User: The target is nicotinamidase from Hexamita inflata: MKKCLLIIDMQYDFMEGGPLAVAGGLSLIPQIQKIAGDYDNIFSTQDFHPKNHVGFASSHNMTPFTQKDGEMLWPDHCIENTKGAQIVAELDNCIPQNNKYLKGLYKTNGYSIGEHAEFMNMIKQFDQVDICGVAFDYCVKSSAISIVQNVKHTRVLTKLCKSVNPQDNAKIRKELISAGVELID
The starting design is a 63-residue minibinder: RGPMQEIRERYPELTEEERAEVDAAALEFFEENVGKISLGQYFEDLKAKLIRVSESLIAKRNQ

This is the structural model for those sequences.
């Protein structure tokens, strides 16, 4: 059985102190480091937006979190060539450069790595993908739902994820299970 | 739906002037809190604030 670890969006802008902090994100770092050695193949995703990205409220002179054309506009985050867009150093060291995948580059917010055709083709080689990172209810969910279409054993390591809105976790679990994603508690 | 859209749906009776006041309150809240609290806490607190602002505007109009 060929398996890999996929680390979702463990970037400085999503950690405590950042503009889009996910509560408990920093606590995941040592936990993910601890299991990383169990995998021969480790991949990552990261939000990576140009300055003036179409999904930013600032690009429209609007207040952050305002709805435009059915989409929520975000504060500036994960801007290319900023520290905020970098994977946290402790995890970055575990991931080969060629295994780091960028999302949200152009006209997409990059919730799912499913937008990345090369990644989606590459990931087919694995029998199992174990997914961790942030946020359980956003990028983790969306990416897992995309990946399960190409990888039979798509698993989310739930103790190695953190949510924006933990009160929604029961709903998110149902969506993942309905899509065929395994939840490893 | 984000918190701003939830407020628009909850209070469709707000005038354009009143919506601008709600938006200004949201921007003030963002500037006060960005980088200081989690995104989840931000969403909860913003919604609570904007409900209070919206209801105050409606109450003032009905006086």
């Amino acid at each position: 059985m060929k398996k890999c670890l996929l680390i979702i969006d463990m970037q400085y802008d999503f950690m405590e102190g950042g503009p889009l902090a996910v509560a408990g994100g920093l606590s995941l770092i040592p936990q993910i480091q601890k299991i990383a050695g169990d995998y021969d193949n480790i991949f990552s995703t990261q939000d990576f937006h140009p300055k003036n990205h179409v999904g930013f409220a600032s690009s429209h002179n609007m207040t952050p979190f305002t709805q435009k054309d059915g989409e929520m506009l975000w504060p500036d985050h994960c801007i290319e060539n900023t520290k905020g867009a970098q994977i946290v150093a402790e995890l970055d060291n575990c991931i080969p450069q060629n295994n780091k995948y960028l999302k949200g580059l152009y006209k997409t917010n990059g919730y799912s790595i499913g937008e990345h055709a090369e990644f989606m083709n590459m990931i087919k080689q694995f029998d199992q993908v174990d997914i961790c990172g942030v946020a359980f209810d956003y990028c983790v969910k969306s990416s897992a739902i995309s990946i399960v279409q190409n990888v039979k054993h798509t698993r989310v390591l739930t103790k190695l994820c953190k949510s924006v809105n933990p009160q929604d976790n029961a709903k998110i679990r149902k969506e993942l299970i309905s899509a065929g994603v395994e939840l490893i508690d | 739906r984000g918190p701003m859209q939830e407020i628009r749906e909850r209070y469709p009776e707000l005038t354009e002037e009143e919506r601008a006041e709600v938006d200004a309150a949201a921007l003030e809240f963002f500037e006060e809190n960005v980088g200081k609290i989690s995104l989840g806490q931000y969403f909860e607190d913003l919604k609570a604030k904007l409900i209070r602002v919206s209801e105050s505007l409606i109450a003032k109009r009905n006086q």
How does it sit?

Model: Binder L39, in helix 3, nestles against target L20, F65, W74 and V164, and forms a backbone hydrogen bond with target A21. Binder M4, F30, Y42 and F43 gather around target F65, while binder Q5, V34 and S38 meet target Q67, P19 and A23, respectively. All structures here are modeled, and every binding effect is predicted rather than measured.

User: Tell me whether R1N affects binding.

Model: It seems to: predicted binding weakens. Both arginine and asparagine at the binder's N-terminus only graze target Q67, so the contacts don't explain the decline.

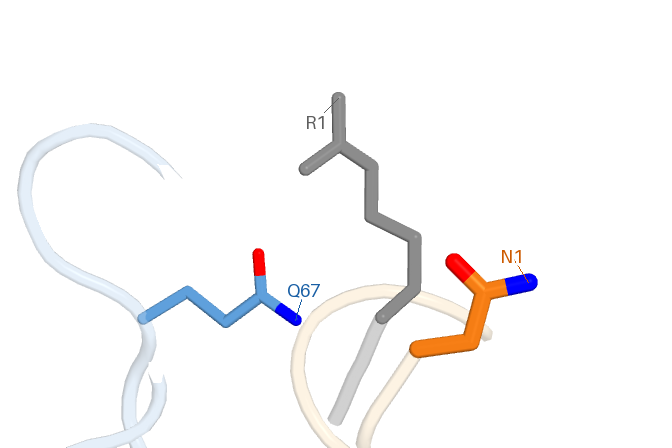
R1N beside target Q67, with the old side chain gray, the new one orange and target residues blue. These views use one predicted model apiece and draw its polar contacts as dashes; the description keeps to bonds found in a majority of the models.

User: Should I expect F43Y to boost binding?

Model: No, expect a steep decline. Binder F43 rests against target F65 and V164, and with tyrosine the binder has no reliable placement. The added hydroxyl may suit this nonpolar patch poorly.

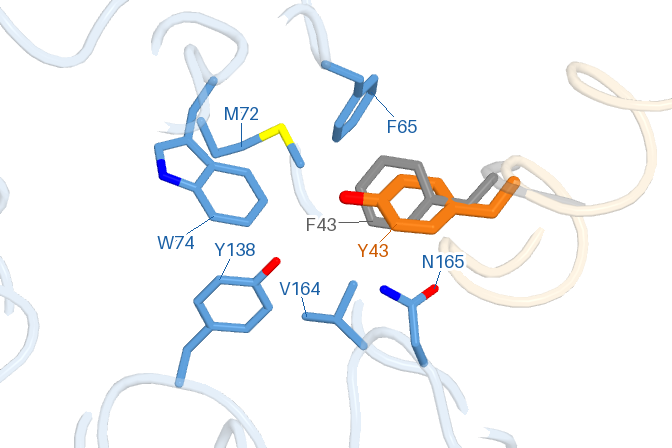
F43Y among target F65, W74 and V164.

User: Hypothetically, would A26Q make binding worse or better?

Model: Much worse, by prediction. Binder A26, in helix 2, just brushes target T63, and the variant cannot be positioned with confidence. Glutamine may need more room than exists there.

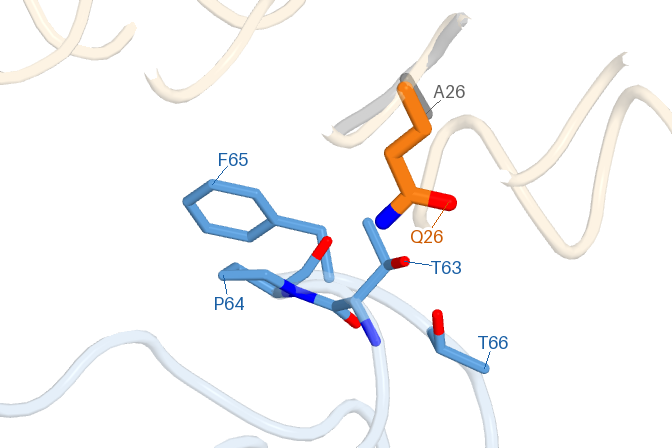
A26Q laid onto the earlier pose, beside target T63 through T66.

User: How would you describe the impact of Q5E+V34I+S54A?

Model: Strongly negative, the prediction suggests. Binder Q5 meets target Q67 and binder V34 meets target P19, while binder S54 has no consistent partner. The variant's placement is uncertain, and no single change can be blamed.

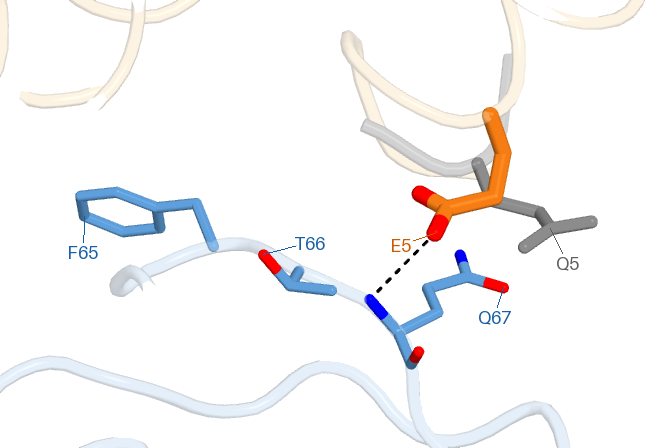
Q5E near target F65, T66 and Q67.

User: Does Q5E+F30H+I37K tend to improve or spoil binding?

Model: It is predicted to spoil it badly, leaving no dependable pose. Binder F30 lies against target P64, F65 and P75, a nonpolar surface that histidine may cover poorly. The new charges near target Q67 and A21 could also matter.

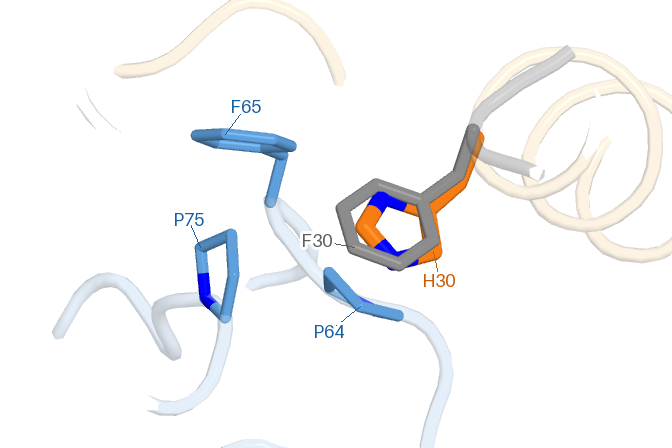
F30H beside target P64, F65 and P75.

User: Tell me whether I37K+Y42H+F43L affects binding.

Model: It seems to: predicted binding improves, and this becomes the parent sequence. Binder K37 skims target A21 as isoleucine does, and binder H42 keeps tyrosine's contact with target F65. Binder L43 retains target F65 but gives up V164. Elsewhere, binder D23 gains a hydrogen bond to target T63. Smaller side chains around target F65 may let the binder settle better, though this trial cannot separate the changes.

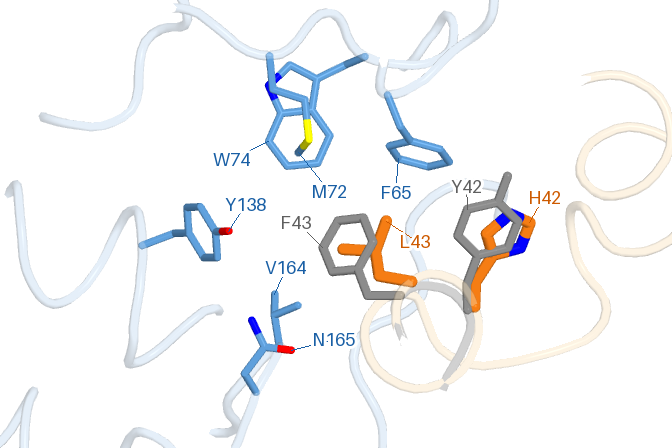
Y42H+F43L near target F65, W74 and V164.

User: Should I expect the reversal H42Y to boost binding?

Model: No, expect a large decline, so H42 stays. Tyrosine still meets target F65, but binder D23 and L27 lose their hold on target T63, and binder F30 loses target F65. Histidine's smaller ring perhaps lets helix 2 seat properly.

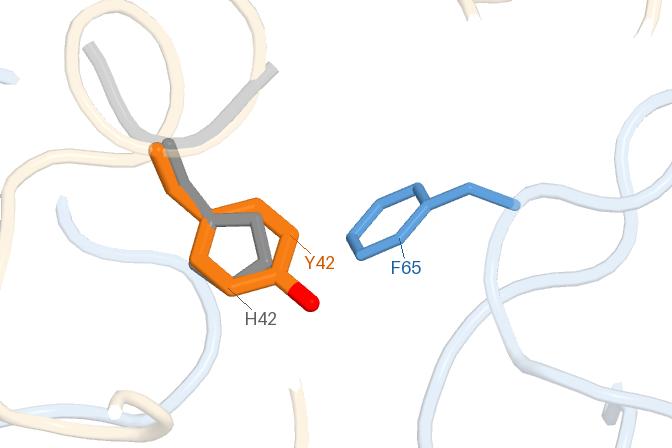
H42Y beside target F65.

User: Would A26G make binding worse or better?

Model: Worse, as modeled. Either residue only grazes target T63, but the binder shifts. Its M4 trades target F65 and T66 for T63, its Q5 loses target Q67, and its D23 gains contact with target M62 and a backbone hydrogen bond to target T63. Glycine may loosen helix 2.

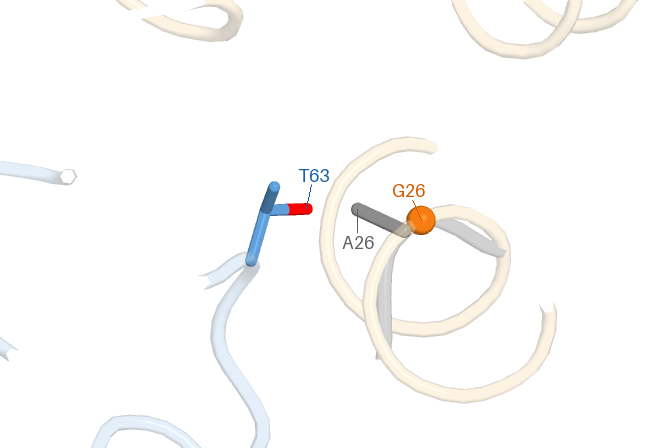
A26G near target T63, with the old binder laid onto the new pose.

User: How would you describe the impact of P3F+F30W+G35S?

Model: Very negative, by prediction, with no trustworthy pose. Binder P3 lightly touches target M72, binder F30 covers target P64, F65 and P75, and binder G35 skirts target G17 through P19. Every change adds bulk, so crowding is plausible at any of them.

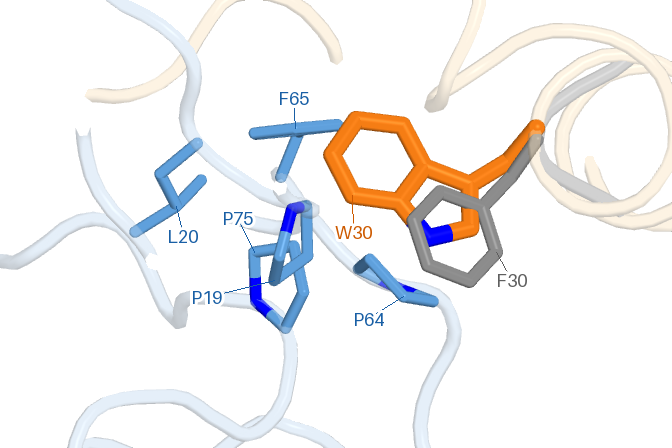
F30W laid onto the earlier pose, near target P64, F65 and P75.

User: Does L27K tend to improve or spoil binding?

Model: It seems to do neither in the prediction, and the parent sequence keeps L27. Leucine leans on target T63, whereas lysine hardly reaches it, suggesting that this contact alone contributes little.

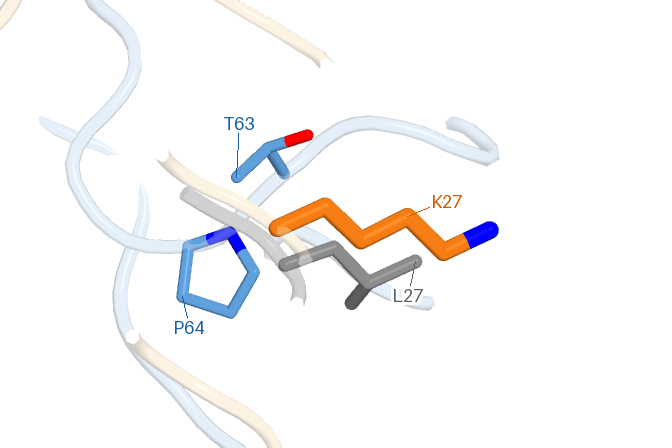
L27K beside target T63 and P64.

User: Tell me whether R1Q+A26Y+E44A affects binding.

Model: It seems to: computed binding weakens sharply. The original residues only brush target Q67, T63 and Q167, respectively, and the variant has no clear placement. A ring at binder position 26 may be too large, though the other changes could contribute.

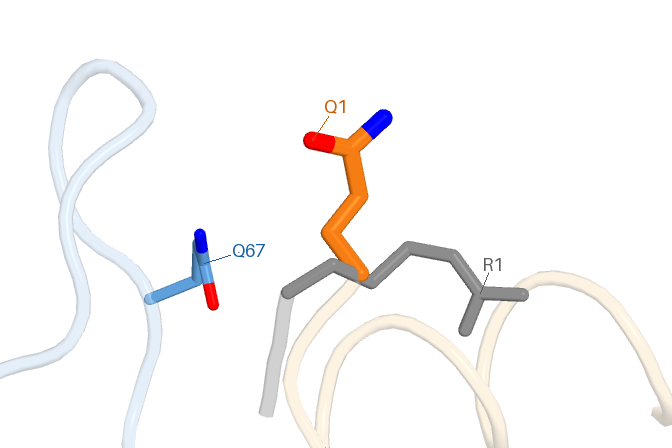
R1Q laid onto the earlier pose, near target Q67.

User: Should I expect G40S to boost binding?

Model: No, expect a severe drop. Binder G40 lightly touches target V164 and N165, while serine grazes target V164 and P166. Binder D23 loses its hydrogen bond to target T63, and binder L27 its packing there. Even a small side chain here may nudge the binder out of place.

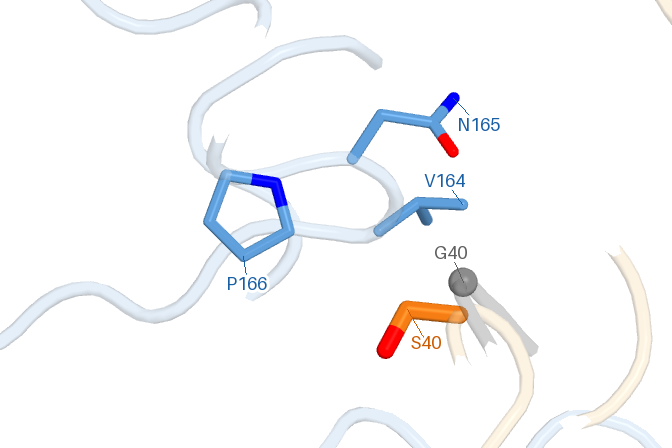
G40S beside target V164, N165 and P166.

User: Hypothetically, would D23E make binding worse or better?

Model: Far worse, as predicted. Glutamate keeps aspartate's charge and its hydrogen bond to target T63, and even adds packing against that residue. The contacts don't account for this loss.

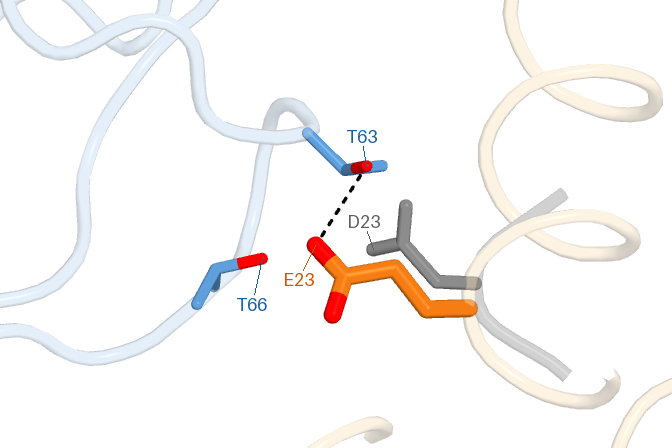
D23E near target T63 and T66.

User: How would you describe the impact of F30N+S38Y+G40A?

Model: The expected impact is heavily negative, with the pose unresolved. The changes remove the ring against target P64, F65 and P75, and add bulk beside target A23 and V164. Any of them could be responsible.

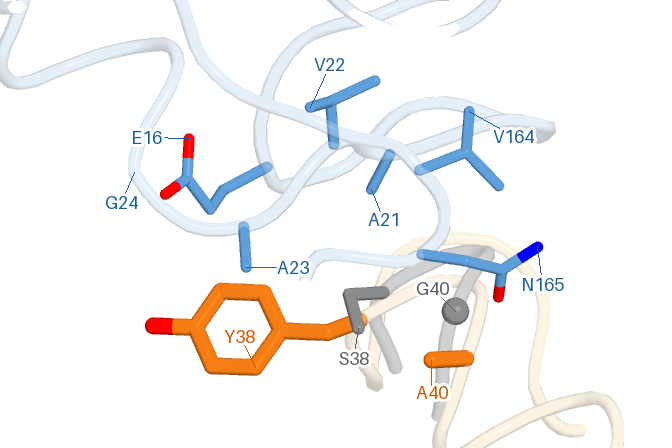
S38Y+G40A near target A21, A23, V164 and N165.

User: Does F30E tend to improve or spoil binding?

Model: It is expected to spoil it severely, and no reliable pose emerges. Binder F30 offers an aromatic face to target P64, F65 and P75. A carboxylate is probably costly to bury against those nonpolar rings.

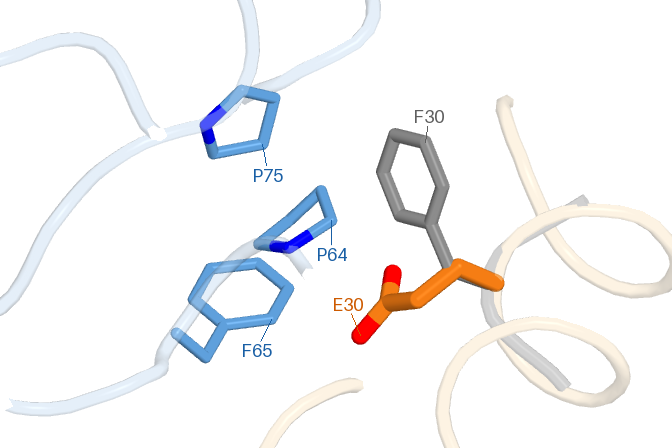
F30E laid onto the earlier pose, beside target P64, F65 and P75.

User: Tell me whether K37I affects binding.

Model: It seems to: modeled binding improves, and the parent sequence takes back its original isoleucine. Both residues in this binder loop only skim target A21, so the contacts leave the gain unexplained.

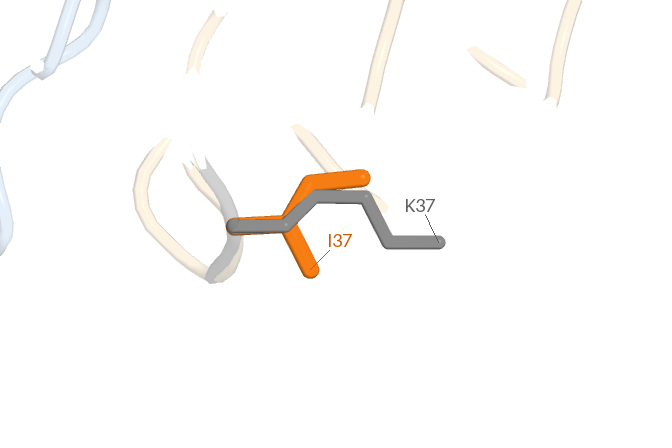
K37I, with no target residue close enough to be drawn.

User: Should I expect D23A+I37F+G40I to boost binding?

Model: No, expect a large decline, with no dependable placement. Alanine lacks a side chain able to hydrogen-bond to target T63, phenylalanine adds bulk near target A21, and isoleucine may crowd target V164 and N165. Their separate effects are unknown.

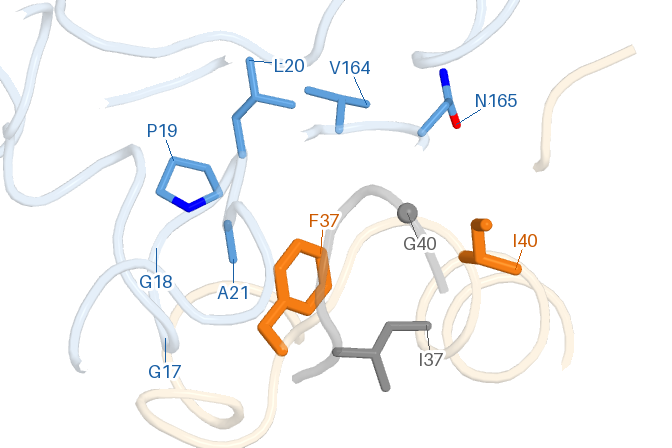
I37F+G40I near target P19, A21, V164 and N165.

User: Which design is best overall?

Model: The parent sequence after K37I: RGPMQEIRERYPELTEEERAEVDAAALEFFEENVGKISLGQHLEDLKAKLIRVSESLIAKRNQ

It differs from the start only by Y42H+F43L, yet its predicted binding is far better and its interface is confidently modeled. Binder D23 and L27 now engage target T63, and binder E44 hydrogen-bonds to target Q167. Binder F30 rests on target P64 and P75, though no longer on F65.

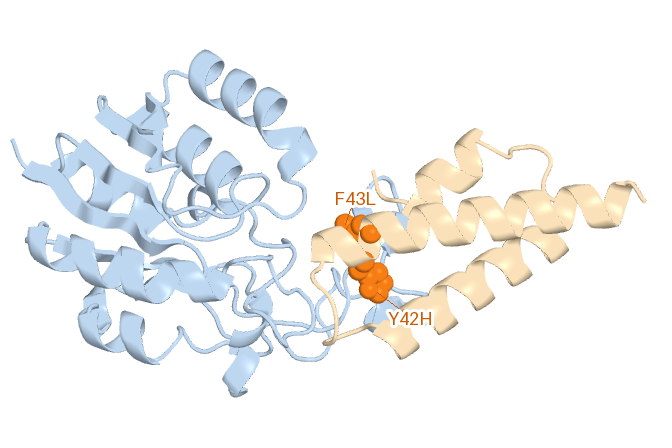
The final complex, with the target pale blue, the binder pale orange and the Y42H+F43L side chains as orange spheres.

User: What does this target want from a binder?

Model: The predictions favor surrounding target F65 with moderately sized side chains: nonpolar M4, L39 and L43 on the binder, plus H42. Histidine clearly beats tyrosine at 42 in that setting, while L43 is never tested alone. Binder L39 also spans target L20, W74 and V164 and bonds to the backbone of target A21, though neither it nor binder M4 is varied.

Elsewhere on the binder, they favor phenylalanine at 30 against the target's prolines, aspartate at 23 for target T63, alanine at 26, isoleucine over lysine at 37, and glycine at 40. Position 27 tolerates lysine. They disfavor glutamate at 23 or 30, tyrosine at 43, glutamine or glycine at 26, asparagine at 1, and even a side chain as small as serine at 40.